How does a binder grip a surface where charged and greasy side chains sit side by side? This site on an HTH HARE-type domain-containing protein from Halioglobus is largely helical, with a run of acidic residues, a hydrophobic patch and two arginines. Covering a charge strips it of water, a cost that a polar partner must repay, while covering nonpolar surface calls for a matching shape.

Target sequence: MNHPLLTVTDKVMNMIRSMVCLAMRVAHRRGATSDEIADFLSDWAPDSPGVYHTGLIERALEDLMSEGKVFQAGARWYLAGAVR

Starting nanobody (VHH): QVQLVESGGGSVQAGGSLRLSCAASGNVSSIGRMGWFRQGPGKEREGVASINRNGGRAYYTDSVKGRFTISQDNAKNTIYLQMNSLKPEDTAMYFCAGQDRLYGGFFDPEDYDYWGRGTQVTVSS

Predicted structure:
């Protein structure tokens, strides 16, 4: 699958996953909902409207969970290894 | 350094309306989010509504959605809470709070750095 659109989408999702981890370390050390993460990132990058909407943040969080980097408890997400 | 002063509390019959105000003064440039919290008799302080200073995105807890509206006037460093369709369960001391930058969630009191003294709202049946 060497489609250029797939390559661009993968780069965007890699960026979003990295920014989600950063947001959680900087602003949400005690966990956060997907809406709280989306809100933080939307304010950080106001020139990228729609990139950090909750649906994409939830997709990124699910990917990070499958990689063992975050976990979910109810509606809240936590970095793996964070103190509860 | 930062001072938050609430006003507009009082007593009202169920179904009535009240409008709260909170004026912020001092070194307010670090505040990225402001919010309203409340504490009823014998209860823990709980979030009600929050608003981002930049862009005015507002968030509400489920118990007040559709009845309460948070708004701001950044030229006056003031936020408001319009409370409609009030219920006895809304009886509480209402507090204005400010969060440095956007460090923290919408409704956790531990994530807010500045607090007003509160204004009492009493809703009688």

Residues are numbered sequentially along each chain, not by an antibody scheme, and CDR1, CDR2 and CDR3 are the nanobody's binding loops. Every structure here, and every gain, loss or lack of change, is estimated by computation rather than measured. Each step mutates the incumbent, the best design so far, and is compared with it.

## Step 1: Position 59

Q: What does p.Tyr59Phe, in CDR2, do to the starting design?

A: It is expected to leave affinity about the same, so the incumbent stays. Binder Tyr59 rests against target Asp39 and hydrogen bonds to it. Phenylalanine keeps the packing without the bond, and binder Arg57 also loses its bond to that aspartate's backbone. The hydroxyl appears dispensable.

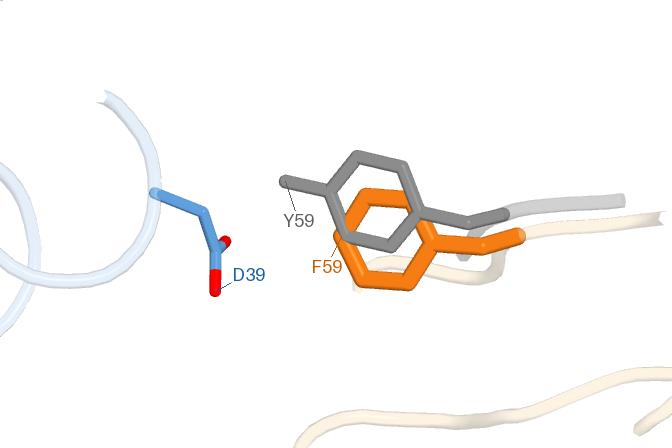
Close-up of p.Tyr59Phe, with the old side chain gray, the new one orange and target Asp39 blue. Dashes in these pictures mark polar contacts in a single prediction; the description keeps to bonds found in a majority of the models.

## Step 2: Positions 59, 103 and 111

Q: How does p.Tyr59Phe + p.Tyr103His + p.Asp111Glu fare?

A: The set is predicted to diminish binding sharply and is dropped. In the incumbent's CDR3, Tyr103 lies against target Ala27 and Phe40, and Asp111 forms a salt bridge with target Arg30. The variant cannot be placed reliably. Since p.Tyr59Phe alone is neutral, suspicion falls on the more polar histidine, the longer glutamate or the combination.

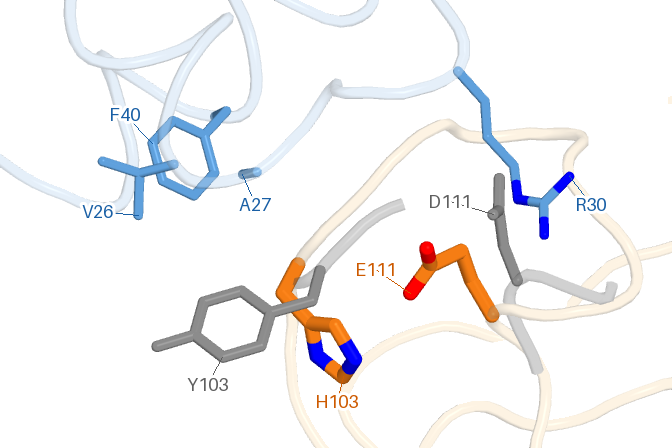
Mutations p.Tyr103His + p.Asp111Glu beside target Val26, Ala27, Arg30 and Phe40.

## Step 3: Positions 54, 103 and 106

Q: What follows from p.Asn54Pro + p.Tyr103Lys + p.Phe106Ser?

A: A large reduction in affinity is expected. Binder Asn54 normally hydrogen bonds to target Asp43, while binder Phe106 spreads over target Asp35, Glu36 and Asp39. Proline cannot donate that bond, and lysine and serine remove two aromatic rings. Any of these losses could matter, but no dependable complex emerges to separate them.

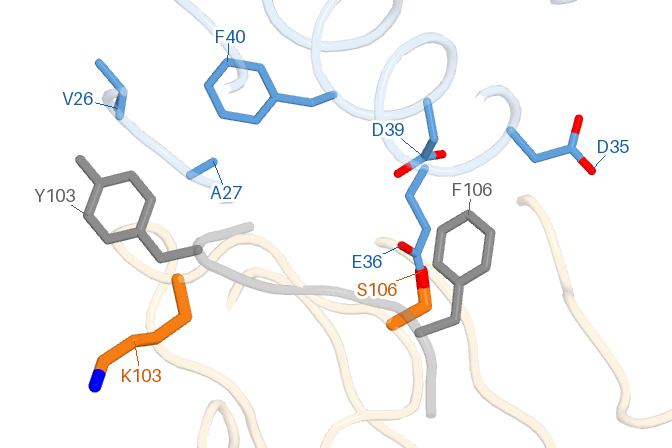
Mutations p.Tyr103Lys + p.Phe106Ser overlaid on the incumbent's pose, near target Ala27, Glu36, Asp39 and Phe40.

## Step 4: Positions 59, 106 and 111

Q: What is the effect of p.Tyr59Trp + p.Phe106Tyr + p.Asp111Tyr?

A: Predicted binding is greatly diminished, and the variant's placement is uncertain. Both binder rings that meet target Asp39 grow, and the charge that binder Asp111 offers target Arg30 disappears. Crowding and a lost ion pair are both plausible causes.

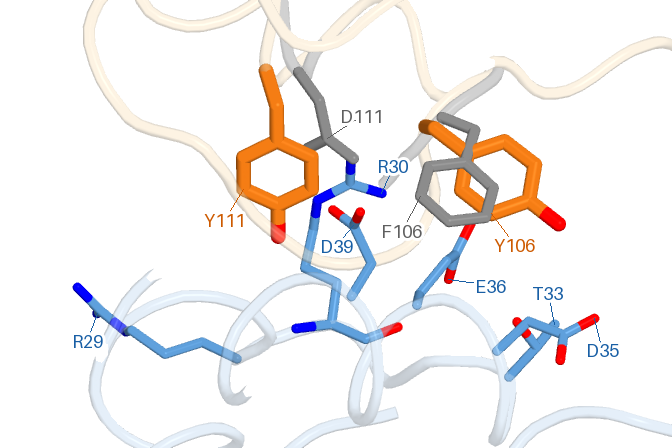
Mutations p.Phe106Tyr + p.Asp111Tyr overlaid on the incumbent's pose, near target Arg30, Asp35, Glu36 and Asp39.

## Step 5: Positions 33, 106 and 108

Q: How does p.Arg33Tyr + p.Phe106Val + p.Asp108Arg compare with the incumbent?

A: It is expected to reduce affinity severely. The incumbent pairs its CDR1 Arg33 with target Asp39 and its Asp108 with target Arg30. These mutations remove one charge, reverse the other and shrink binder residue 106. Poorer charge matching may contribute, though there is no trustworthy structure to inspect.

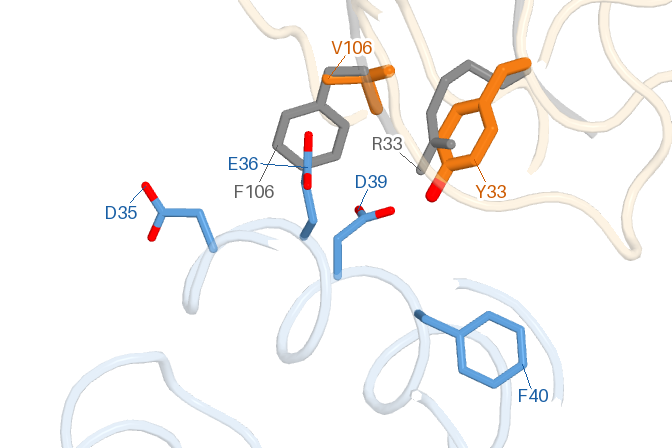
Mutations p.Arg33Tyr + p.Phe106Val overlaid on the incumbent's pose, near target Asp35, Glu36, Asp39 and Phe40.

## Step 6: Positions 33, 105 and 106

Q: What happens with p.Arg33Gly + p.Gly105Ser + p.Phe106Ser?

A: Together they are predicted to diminish binding heavily. Binder Gly105 only grazes target His28 and Glu36, but the other two positions supply a salt bridge and a ring at target Asp39. Small side chains probably replace neither, and the variant finds no convincing orientation.

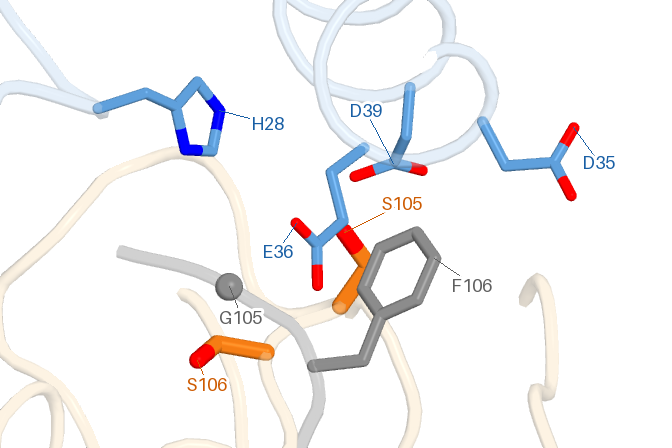
Mutations p.Gly105Ser + p.Phe106Ser overlaid on the incumbent's pose, near target His28, Asp35, Glu36 and Asp39.

## Step 7: Position 59

Q: What does p.Tyr59Leu do on its own?

A: This mutation is expected to reduce affinity greatly. The packing and hydrogen bond at target Asp39 give way to an unresolved binding mode. Phenylalanine also lacks the hydroxyl yet is tolerated, so the likely requirement is a flat aromatic ring, which branched leucine cannot imitate.

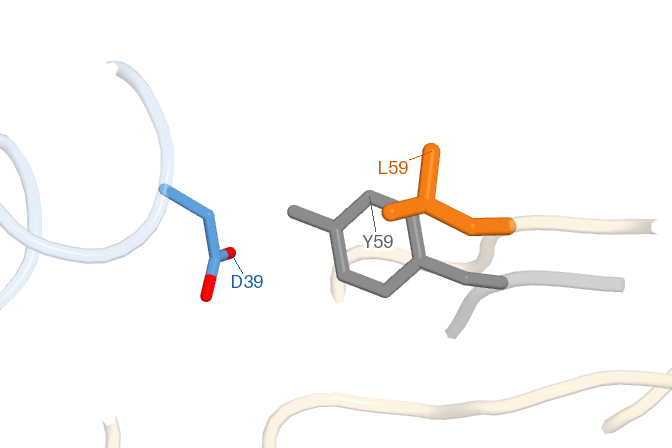
Mutation p.Tyr59Leu beside target Asp39.

## Step 8: Position 33

Q: How does the design respond to p.Arg33Ser?

A: Binding is predicted to diminish. Serine gives up the salt bridge to target Asp39 and makes no lasting contact. Binder Asn52 and Arg57 pick up interactions with target Asp43, while binder Leu102 and Tyr103 lose some packing. The rearrangement apparently cannot make up for a long, positive side chain facing the acidic helix.

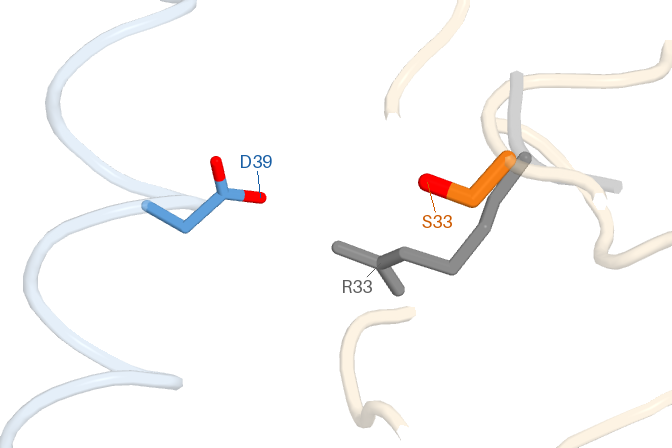
Mutation p.Arg33Ser beside target Asp39.

## Step 9: Positions 52, 103 and 105

Q: What comes of p.Asn52Arg + p.Tyr103Ile + p.Gly105Arg?

A: The trio is expected to reduce affinity. Binder residue 52 trades a hydrogen bond to target Asp39 for salt bridges to Asp39 and Asp43, and Ile103 meets target Ala23, Val26 and Phe40. However, binder Arg105, though bonded to the backbone of target Arg30, brings its charge close to both Arg30 and Arg76. The nanobody shifts, and its Arg57 releases target Asp39. Repulsion and displacement may outweigh the new ion pairs.

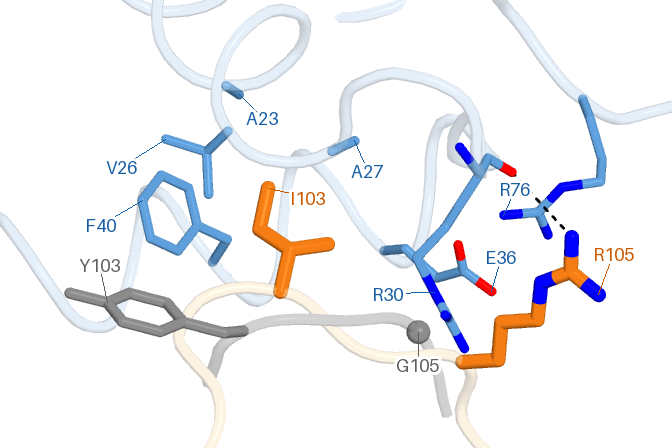
Mutations p.Tyr103Ile + p.Gly105Arg among target Ala23, Val26, Arg30, Phe40 and Arg76.

## Step 10: Position 108

Q: Does p.Asp108Ser change the picture?

A: Predicted binding is essentially unchanged, and the starting design remains the incumbent. Binder residues 108 and 110 both lose salt bridges to target Arg30, and the serine merely brushes target Arg76. Those bridges seem to add little, perhaps because water competes well for the charges.

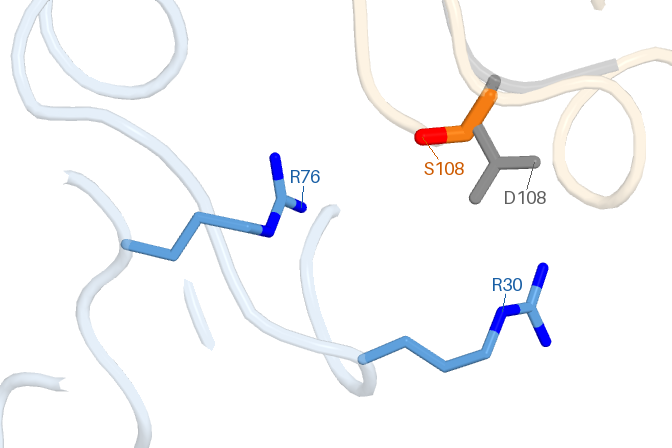
Mutation p.Asp108Ser with target Arg30 and Arg76.

## Step 11: Positions 52, 54 and 59

Q: What does p.Asn52Glu + p.Asn54Gly + p.Tyr59His, all in CDR2, produce?

A: Affinity is expected to fall steeply. The original side chains hydrogen bond to target Asp39 or Asp43. Glutamate would set a negative charge beside those acids, glycine has no side chain to bond with, and histidine offers a smaller ring. These remain inferences, as the complex is not reliably modelled.

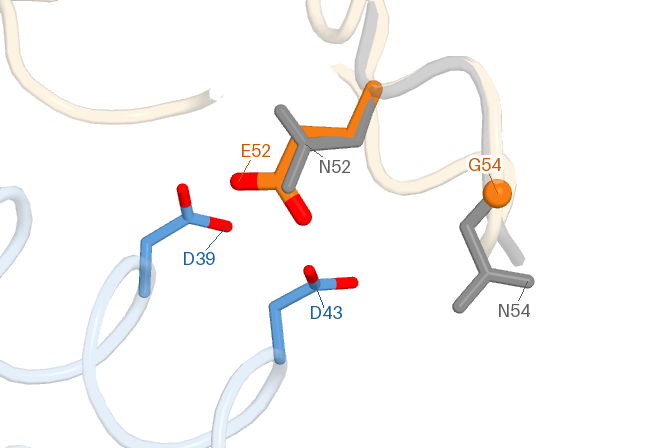
Mutations p.Asn52Glu + p.Asn54Gly overlaid on the incumbent's pose, near target Asp39 and Asp43.

## Step 12: Positions 106, 109 and 111

Q: And p.Phe106Tyr + p.Pro109Glu + p.Asp111Gly, all in CDR3?

A: These mutations are predicted to diminish binding drastically, leaving no credible docking. Binder residue 106 gains a hydroxyl near the acidic helix, and glycine cannot bridge to target Arg30. Binder Pro109 has no stable target contact, but removing a proline while adding a glycine could loosen the loop.

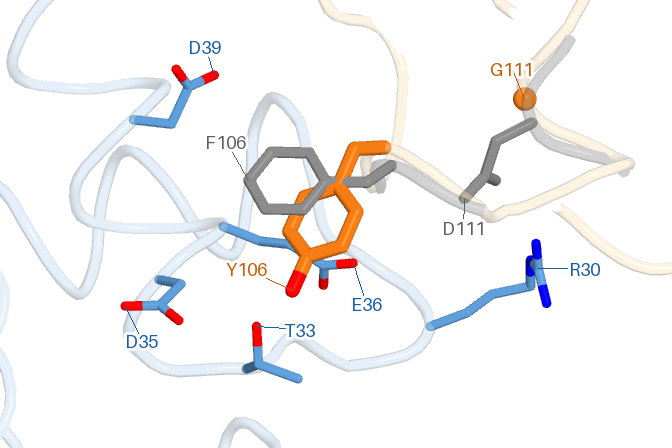
Mutations p.Phe106Tyr + p.Asp111Gly overlaid on the incumbent's pose, near target Arg30, Asp35, Glu36 and Asp39.

## Step 13: Position 104

Q: What is the effect of p.Gly104Leu, in CDR3?

A: It is expected to enhance affinity, and the variant becomes the incumbent. Glycine offers a backbone hydrogen bond to target Ala27. Leucine instead nestles against target Val26, Ala27, Glu36 and Phe40, probably burying nonpolar surface that glycine cannot cover. Binder Leu102 and Tyr103 shed some packing, while binder Asn52 and Arg57 gain polar contacts with target Asp43. Those polar gains also appear in step 8, which points to the leucine itself as the main benefit.

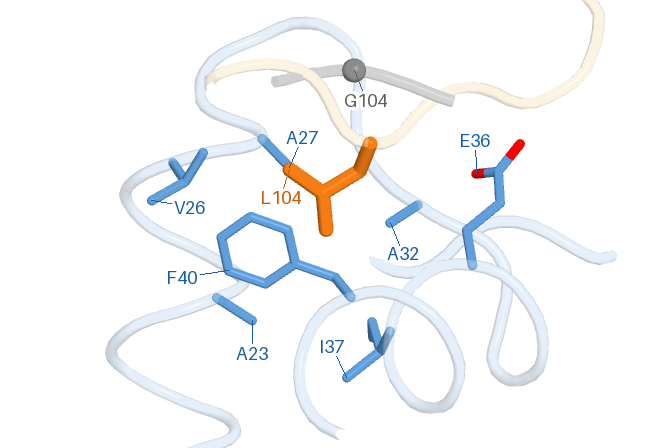
Mutation p.Gly104Leu among target Ala23, Val26, Ala27, Ala32, Glu36, Ile37 and Phe40.

## Step 14: Positions 55, 105 and 108

Q: With binder Leu104 in place, how does p.Gly55Ser + p.Gly105Ser + p.Asp108Phe fare?

A: The set is predicted to boost binding, and all three mutations are carried forward. Binder Asp108, by now only skimming target Arg30, becomes a ring lying against target Arg30 and Arg76. Aromatic faces suit arginine's flat, charged end. The serines make only glancing contact, and binder Arg57 loses its links to target Asp39 and Asp43. The new ring is a plausible contributor, but it is never tested alone.

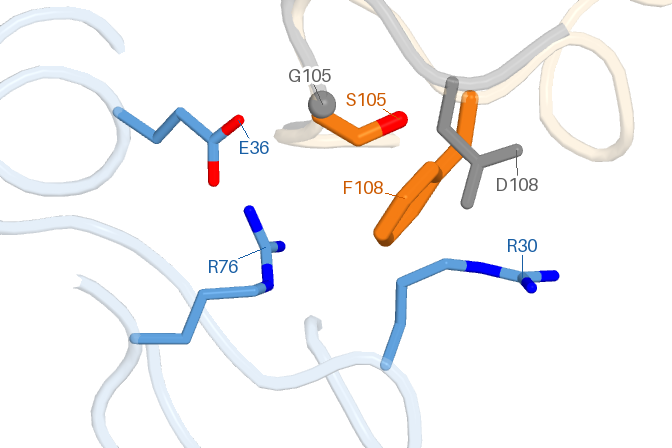
Mutations p.Gly105Ser + p.Asp108Phe beside target Arg30, Glu36 and Arg76.

## Step 15: Positions 52, 55 and 106

Q: What follows from p.Asn52Leu + p.Ser55Thr + p.Phe106Leu?

A: A large reduction in affinity is expected, so the incumbent stands. Its Asn52 now hydrogen bonds to target Asp39 and Asp43, which a leucine side chain cannot do. Its Ser55 is peripheral, while Phe106 provides a broad face that leucine may not match. The variant's own contacts are too uncertain to read.

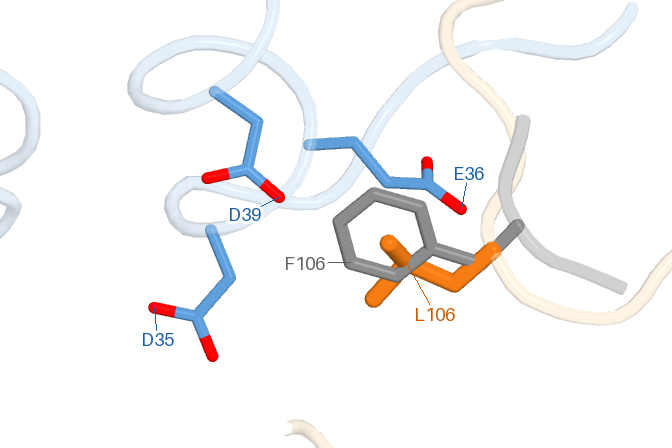
Mutation p.Phe106Leu beside target Asp35, Glu36 and Asp39.

## Step 16: Positions 52, 106 and 108

Q: What happens with p.Asn52Asp + p.Phe106Ser + p.Phe108Ala?

A: Binding is predicted to diminish sharply, with no well-defined complex. Aspartate would face target Asp39 and Asp43 with a like charge, and the other mutations strip away the rings covering the acidic helix and the target arginines. Their separate costs are unknown.

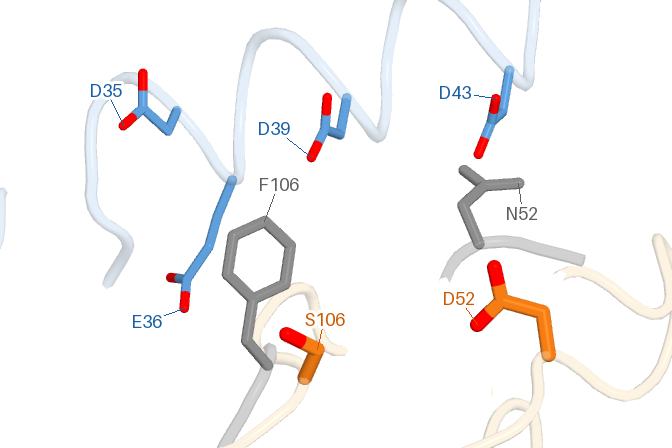
Mutations p.Asn52Asp + p.Phe106Ser overlaid on the incumbent's pose, near target Asp35, Glu36, Asp39 and Asp43.

## Step 17: Positions 99, 100 and 103

Q: How does p.Gln99Arg + p.Asp100Ala + p.Tyr103Ser, in CDR3, compare?

A: It is expected to enhance affinity and takes over as incumbent. Binder positions 99 and 100 have no persistent target contact before or after. Binder Tyr103 has only a faint contact with target Phe40 at this point, and serine lightly meets Val26 and Phe40, so direct contacts do not explain the gain. Elsewhere, binder Leu102 settles onto target Val26 and Phe40, and binder Tyr59 onto target Asp35. Better loop seating or a more positive net charge might help.

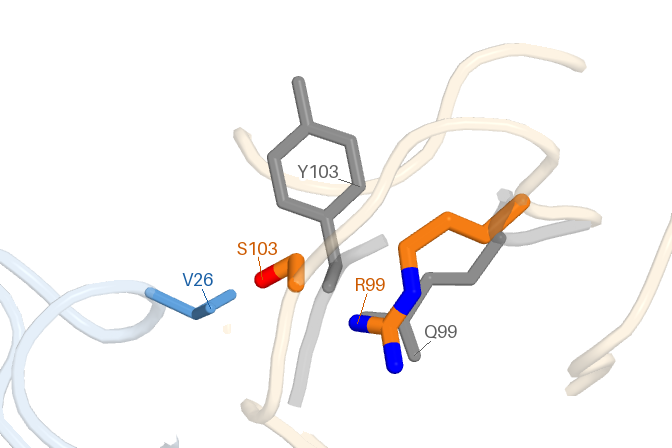
Mutations p.Gln99Arg + p.Tyr103Ser with target Val26.

## Step 18: Position 104

Q: What does p.Leu104Phe do?

A: It is predicted to diminish binding greatly, and leucine stays. Binder Leu104 now contacts target Ala23, Val26, Ala32, Glu36, Ile37 and Phe40. Phenylalanine reaches all of these plus Ala27, so the contacts alone do not account for the loss. The larger, rigid ring may fit poorly in a space that suits leucine.

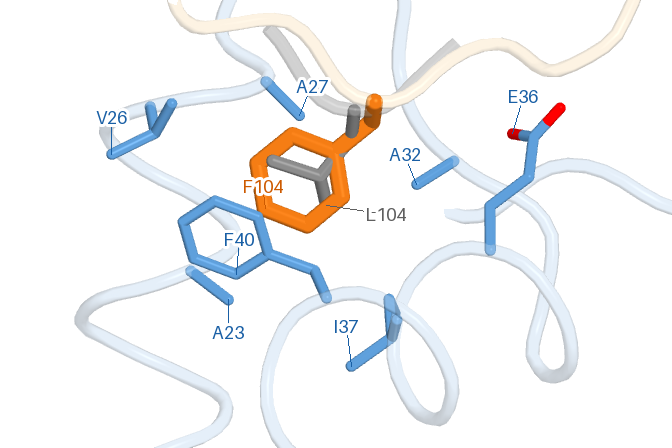
Mutation p.Leu104Phe among target Ala23, Val26, Ala27, Ala32, Glu36, Ile37 and Phe40.

## Step 19: Positions 33, 54 and 59

Q: What comes of p.Arg33Asn + p.Asn54Phe + p.Tyr59Arg?

A: The combination is expected to reduce affinity severely and is discarded. Binder Arg59 forms salt bridges with target Asp39 and Asp43, but binder residues 33 and 54 let go of those same acids. Binder Asn52 also leaves target Asp39, and Phe106 leaves target Asp35. One arginine apparently cannot replace a ring and a distributed polar network.

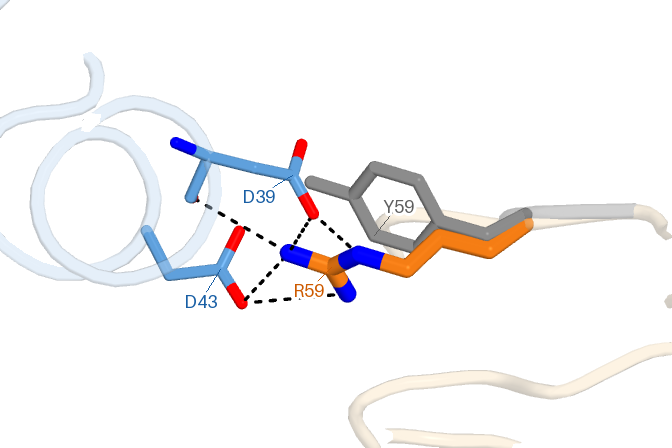
Mutation p.Tyr59Arg near target Asp39 and Asp43, with the old binder overlaid on the new pose.

## What the predictions favor

The best design is the incumbent from step 17, which is predicted to bind far better than the start. It carries p.Gly55Ser + p.Gln99Arg + p.Asp100Ala + p.Tyr103Ser + p.Gly104Leu + p.Gly105Ser + p.Asp108Phe, and its interface is modelled with confidence.

Final sequence: QVQLVESGGGSVQAGGSLRLSCAASGNVSSIGRMGWFRQGPGKEREGVASINRNSGRAYYTDSVKGRFTISQDNAKNTIYLQMNSLKPEDTAMYFCAGRARLSLSFFFPEDYDYWGRGTQVTVSS

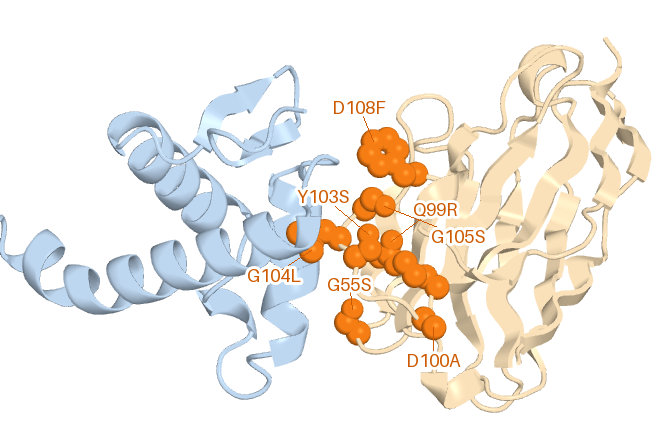
The whole final complex, with the target pale blue, the binder pale orange and the side chains that differ from the start as orange spheres.

At the hydrophobic patch around target Val26, Ile37 and Phe40, the predictions favor leucine at binder position 104, supported by Leu102. Along the acidic helix, they favor a positive binder Arg33, neutral hydrogen-bond donors at Asn52 and Asn54, and tyrosine or phenylalanine at 59. Binder Phe106 also seems worth keeping, although it is only ever replaced alongside other residues. Near target Arg30 and Arg76, the favored design combines a ring at binder position 108 with the salt bridge from Asp111 to Arg30, and an acid at 108 appears unnecessary.

The clearest things to avoid, each predicted from a single mutation, are leucine at binder position 59, serine at 33 and phenylalanine at 104. The combined mutations argue more tentatively against acids at 52, arginine at 105 or 108, and replacing Asp111. Shape and a compatible local charge appear to matter more than simply adding contacts.